# Changing a helical minibinder against the Arsenophonus attachment invasion locus protein

A tryptophan stands out on a strand of the attachment invasion locus protein from Arsenophonus, its broad ring flanked by leucines and a lysine. The binder, 67 residues long, lays two helices across this surface.

Target sequence: MKKTVIFTLMTHLFFSPTGFSASPQSQTFSLGYSNLYYHGNSLTGLNFNYDYQIDNHWGVLTSISWNKGVKHRYSYNNFHQLVKHKVNINYLSLQAGPSYRFNDYLTLYSTLGFARFTLKNTEKLVIENIVIDSMEHHTGLSWGAGIKINPLKMLSLYLSYEGANRHNYHTNPTVNGFNIGLGYRF

Starting binder: DKEILRFMLKIAEEAAEEVEEEIEELREELEESGDDDDDDIAFEIAVLQAMLSGLRAFMRPLRRALQ

That tryptophan is the target's W66, and both binder helices touch it. All structures and shifts in binding described here are computed predictions, with no measurement to confirm them. Each variant is made from the best design so far and compared with it.

## L55Q

With L55Q, in the second helix, the binder is predicted to bind worse. Leucine rests against the target's L31 and F48, whereas glutamine keeps only L31. A polar amide probably suits this oily patch poorly, and the change is dropped.

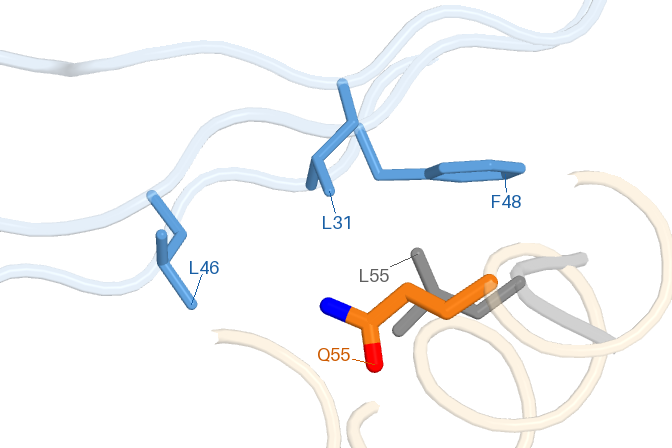
L55Q beside target L31, L46 and F48, with the old side chain gray, the new one orange and target residues blue. Each close-up shows one of several predicted models, with close polar atoms joined by dashes; a bond that most other predictions lack is treated as absent in the text.

## E22L

E22L, in the first helix, ranks far lower. The original glutamate lies against target W66 and forms a salt bridge with target K68. Leucine cannot pair with that charge, which may explain the loss, but the variant cannot be placed reliably, so its contacts are unknown.

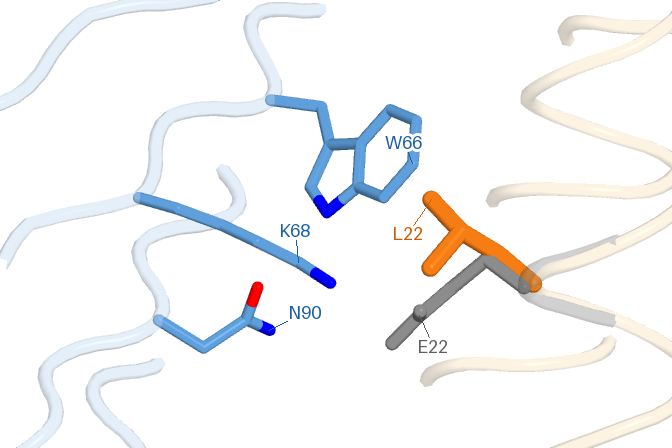
E22L laid onto the earlier design's pose, with target W66, K68 and N90.

## D39T and L48F

Computed binding goes down when D39T and L48F enter the second helix together. Threonine gives up aspartate's salt bridge with target K3, while phenylalanine meets target W66 and L92, just as leucine does. The first helix also loses contacts with target L155, L182 and Y184. Either change could be responsible, and neither is kept.

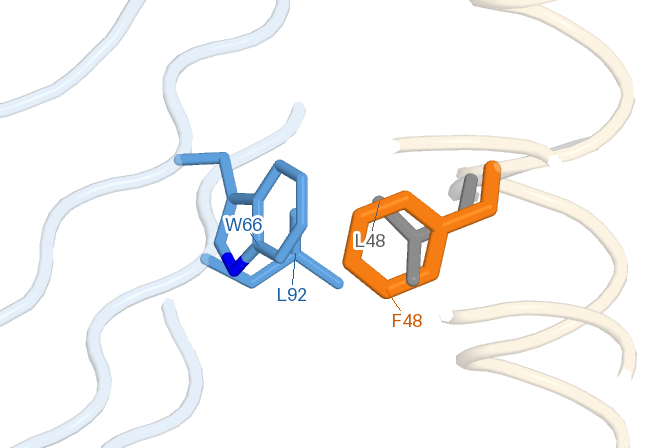
L48F with target W66 and L92.

## E22M

Predicted affinity is far lower with E22M. Methionine still touches target W66, but the bridge to K68 is gone, as are first-helix contacts with target L155, L182 and Y184. Together with E22L, this suggests that a hydrophobic side chain cannot replace the charge pair. The binder keeps E22.

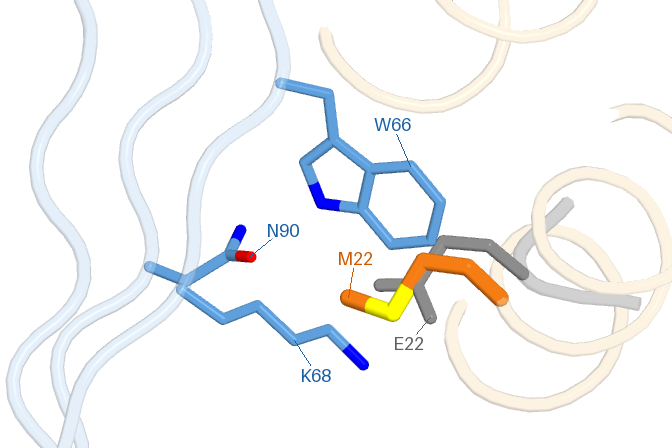
E22M near target W66, K68 and N90.

## E44N and A50L

The variant combining E44N and A50L, both in the second helix, ranks higher. Glutamate hydrogen-bonds to target T118 and H137; the shorter asparagine bonds to R116 and T118 while staying against L92. At binder position 50, alanine only grazes the surface, whereas leucine reaches target M10, I64 and L94.

Elsewhere, binder E22 gains a hydrogen bond to target N90, and binder F43 meets target F114. Rearranged hydrogen bonds or fuller packing could help, but their effects cannot be separated. Both changes are carried forward.

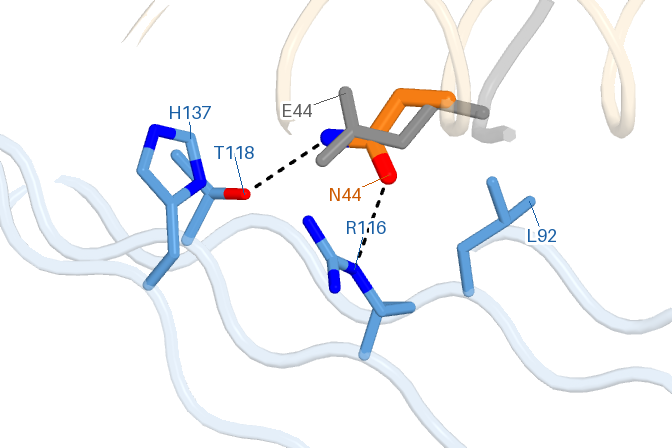
E44N among target L92, R116, T118 and H137.

## P61R

P61R, late in the second helix, is predicted to bind better. Both side chains lie against target Y184 and F186, and binder A65 now reaches Y184 too. Proline lacks the backbone hydrogen that helices use for bonding, so replacing it plausibly lets this end settle onto the target. R61 joins the best design so far.

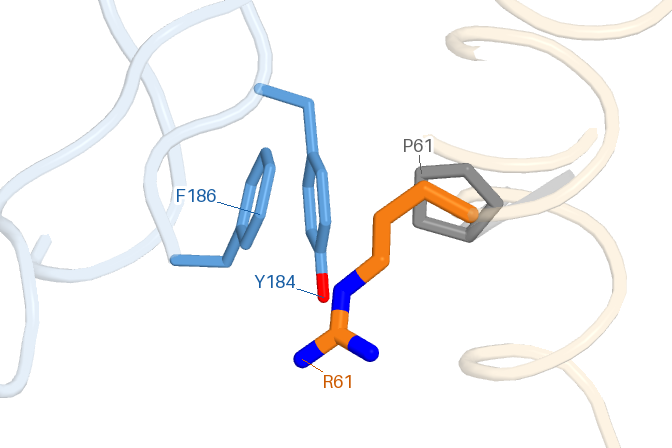
P61R beside target Y184 and F186.

## E29W

E29W leaves computed binding about level. This first-helix glutamate forms a salt bridge with target K120, while tryptophan leans on K120 and M135. New packing may offset the lost charge pair. The change is not kept.

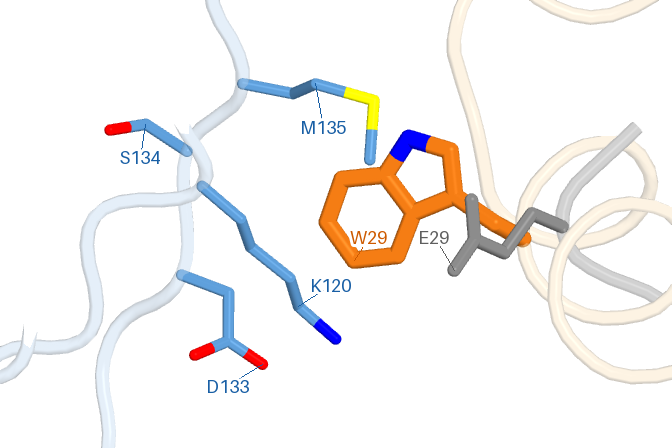
E29W with target K120, D133, S134 and M135.

## S53L and F58Y

Together, S53L and F58Y rank about the same, and neither is retained. Serine only brushes target F15, and leucine finds no lasting partner. Tyrosine preserves phenylalanine's contacts with target F29, L31 and F48, suggesting that the patch accommodates an added hydroxyl.

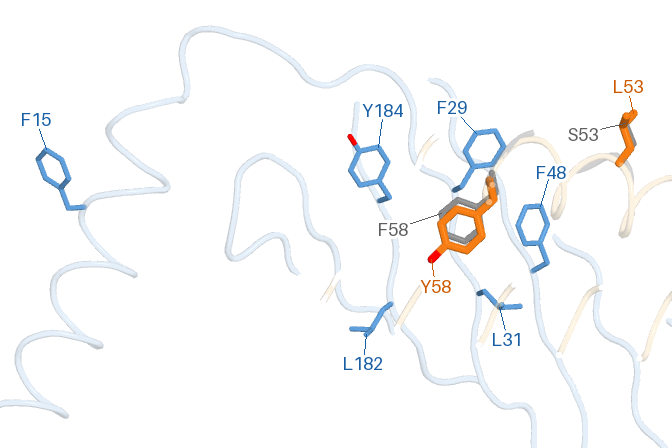
F58Y and S53L with target F15, F29, L31, F48, L182 and Y184.

## D40Q and A46Y

Predicted affinity hardly moves with D40Q and A46Y. Early in the second helix, glutamine replaces aspartate's salt bridge to target R116 with hydrogen bonds. Tyrosine keeps alanine's contact with target F7 and adds hydrogen bonds to that residue's backbone and to target T11. Such bonds compete with water, which may limit their value. Both changes are set aside.

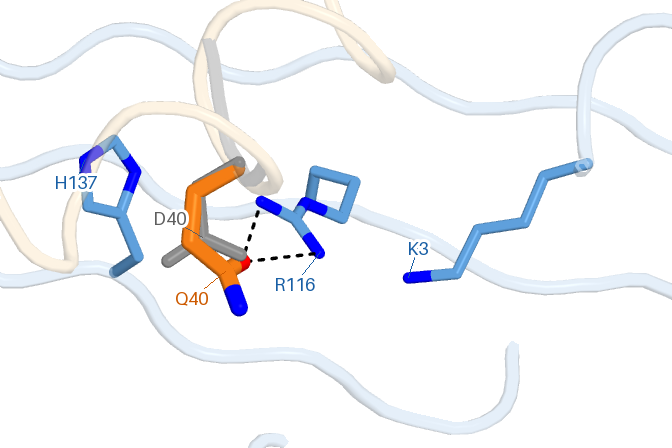
D40Q near target K3, R116 and H137.

## D40K and L50Q

With D40K and L50Q, the design is about as likely to bind, by the model. Lysine loses the salt bridge to target R116 but makes a backbone hydrogen bond with it. Glutamine leaves leucine's partners, target F14, I64 and L94, and hydrogen-bonds to T11 instead. Unless the changes mask each other, neither the acid nor the leucine seems essential. The binder keeps D40 and L50.

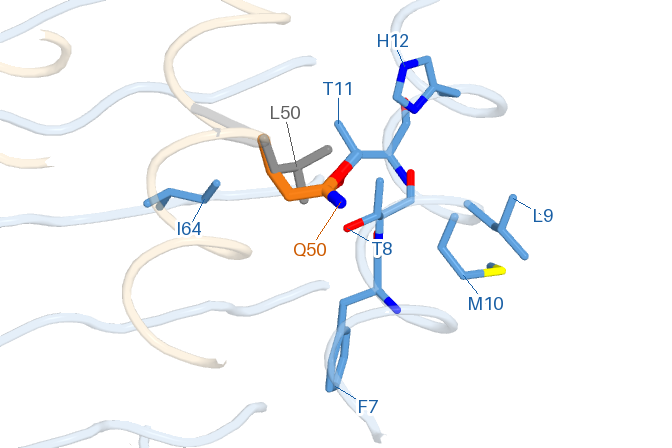
L50Q with target F7 through H12 and I64.

## L50F

L50F makes no clear difference to the ranking. The ring holds leucine's contacts with target I64 and L94, though not F14. This position appears to accept extra bulk without profiting from it, and leucine stays.

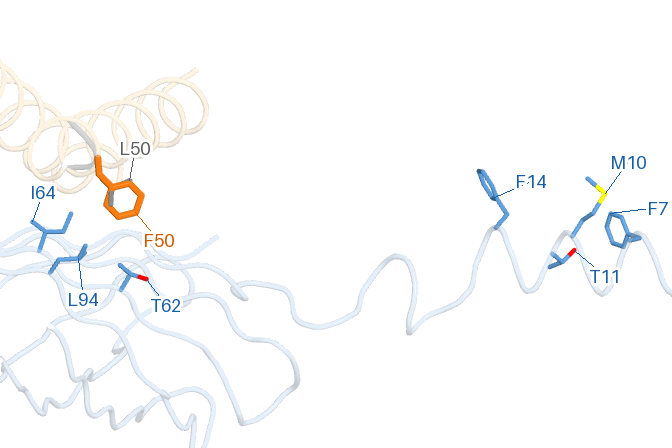
L50F amid target residues including F14, I64 and L94.

## F43Q

The F43Q variant is predicted to bind about equally well. Phenylalanine, in the second helix, sits against target F114 and R116. Glutamine lets go of F114 but hydrogen-bonds to R116, possibly an even trade. It is not carried forward.

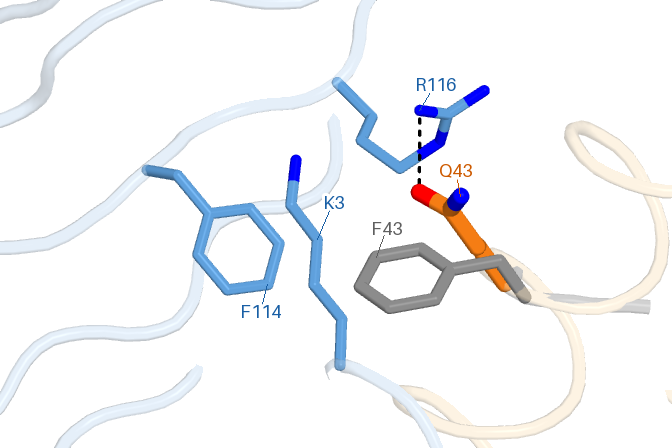
F43Q beside target K3, F114 and R116.

## F58L

Computed binding holds roughly steady with F58L. Leucine still reaches target F29 and F48 but loses L31. Taken with the tyrosine variant, this suggests that hydrophobic bulk is enough here, with or without a ring. The binder retains F58.

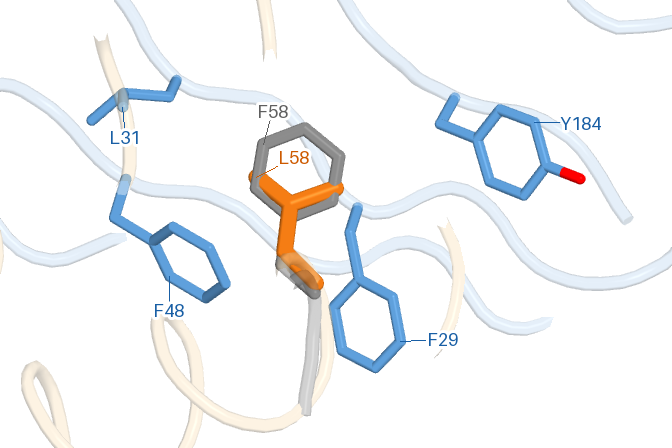
F58L with target F29, L31, F48 and Y184.

## M51W

M51W, midway along the second helix, is predicted to bind far worse. Methionine nestles among target L46, F48 and I64. Tryptophan keeps those and adds S65 and W66, but binder A15 loses target L46. The rigid ring may be too large, wedging the first helix away despite touching more of the target itself. Methionine stays.

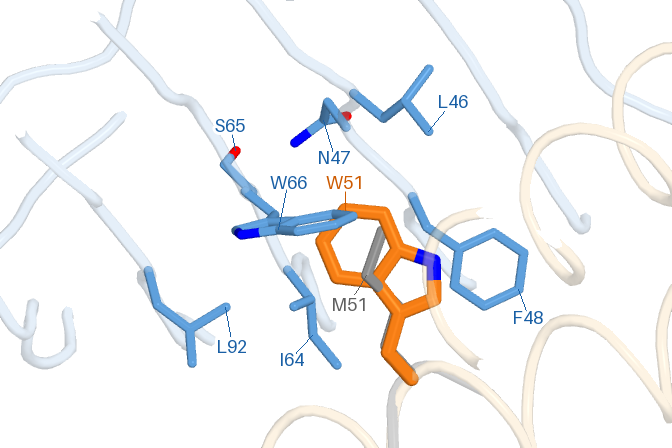
M51W among target residues including L46, F48, I64, S65 and W66.

## A12V and E18V

The first-helix pair A12V and E18V ranks about level with the best design so far. V12 rests on target L31, which alanine only skims, and V18 touches target W66 as glutamate does. Meanwhile, binder I11 loses target L31, and binder F58 trades target F48 for S30. Packing seems merely redistributed, and neither change is kept.

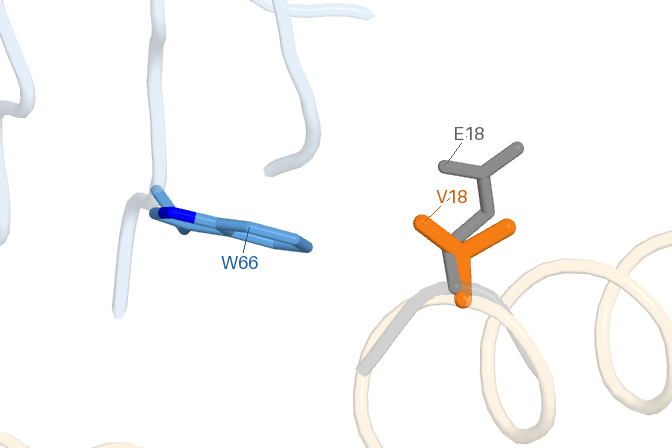
E18V beside target W66.

## I4L and S53Q

Predicted affinity is essentially unchanged by I4L and S53Q. Near the binder's N-terminus, leucine takes over isoleucine's contact with target L155. Glutamine reaches target F15 more fully than serine, with no evident benefit for the pair. Neither is adopted.

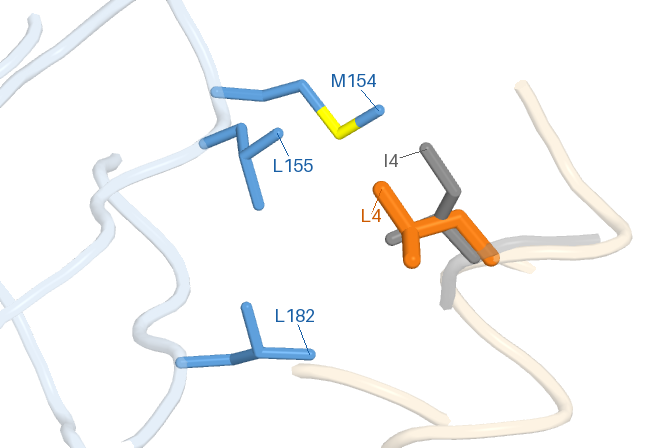
I4L with target M154, L155 and L182.

## The final design

The best design overall carries E44N, A50L and P61R. It ranks far higher than the starting binder, and its interface is predicted with confidence.

Final binder: DKEILRFMLKIAEEAAEEVEEEIEELREELEESGDDDDDDIAFNIAVLQLMLSGLRAFMRRLRRALQ

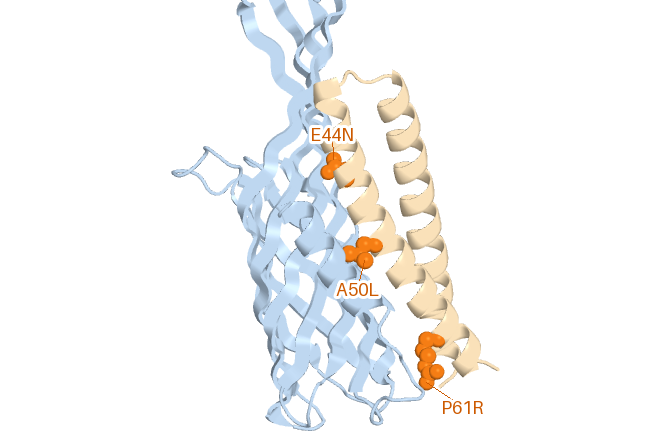
The final complex, with the target pale blue, the binder pale orange and side chains that differ from the start as orange spheres.

## What this target wants from a binder

The predictions favor glutamate at binder position 22, lying against target W66 and pairing with K68. Over the target's oily L31, L46, F48 and I64, they favor hydrophobic side chains of moderate size: methionine at binder position 51 and leucine at 55. Beside target Y184 and F186, they prefer helix-compatible arginine to proline at binder position 61.

Binder N44 and L50 are favored as a pair, although position 50 also accepts phenylalanine or, alongside D40K, glutamine. Position 58 takes aromatic or aliphatic bulk, and positions 29, 40, 43 and 53 tolerate the substitutions tried.

By these predictions, the things to avoid are a hydrophobic replacement for the acid at 22, a ring as large as tryptophan at 51, and a polar amide at 55.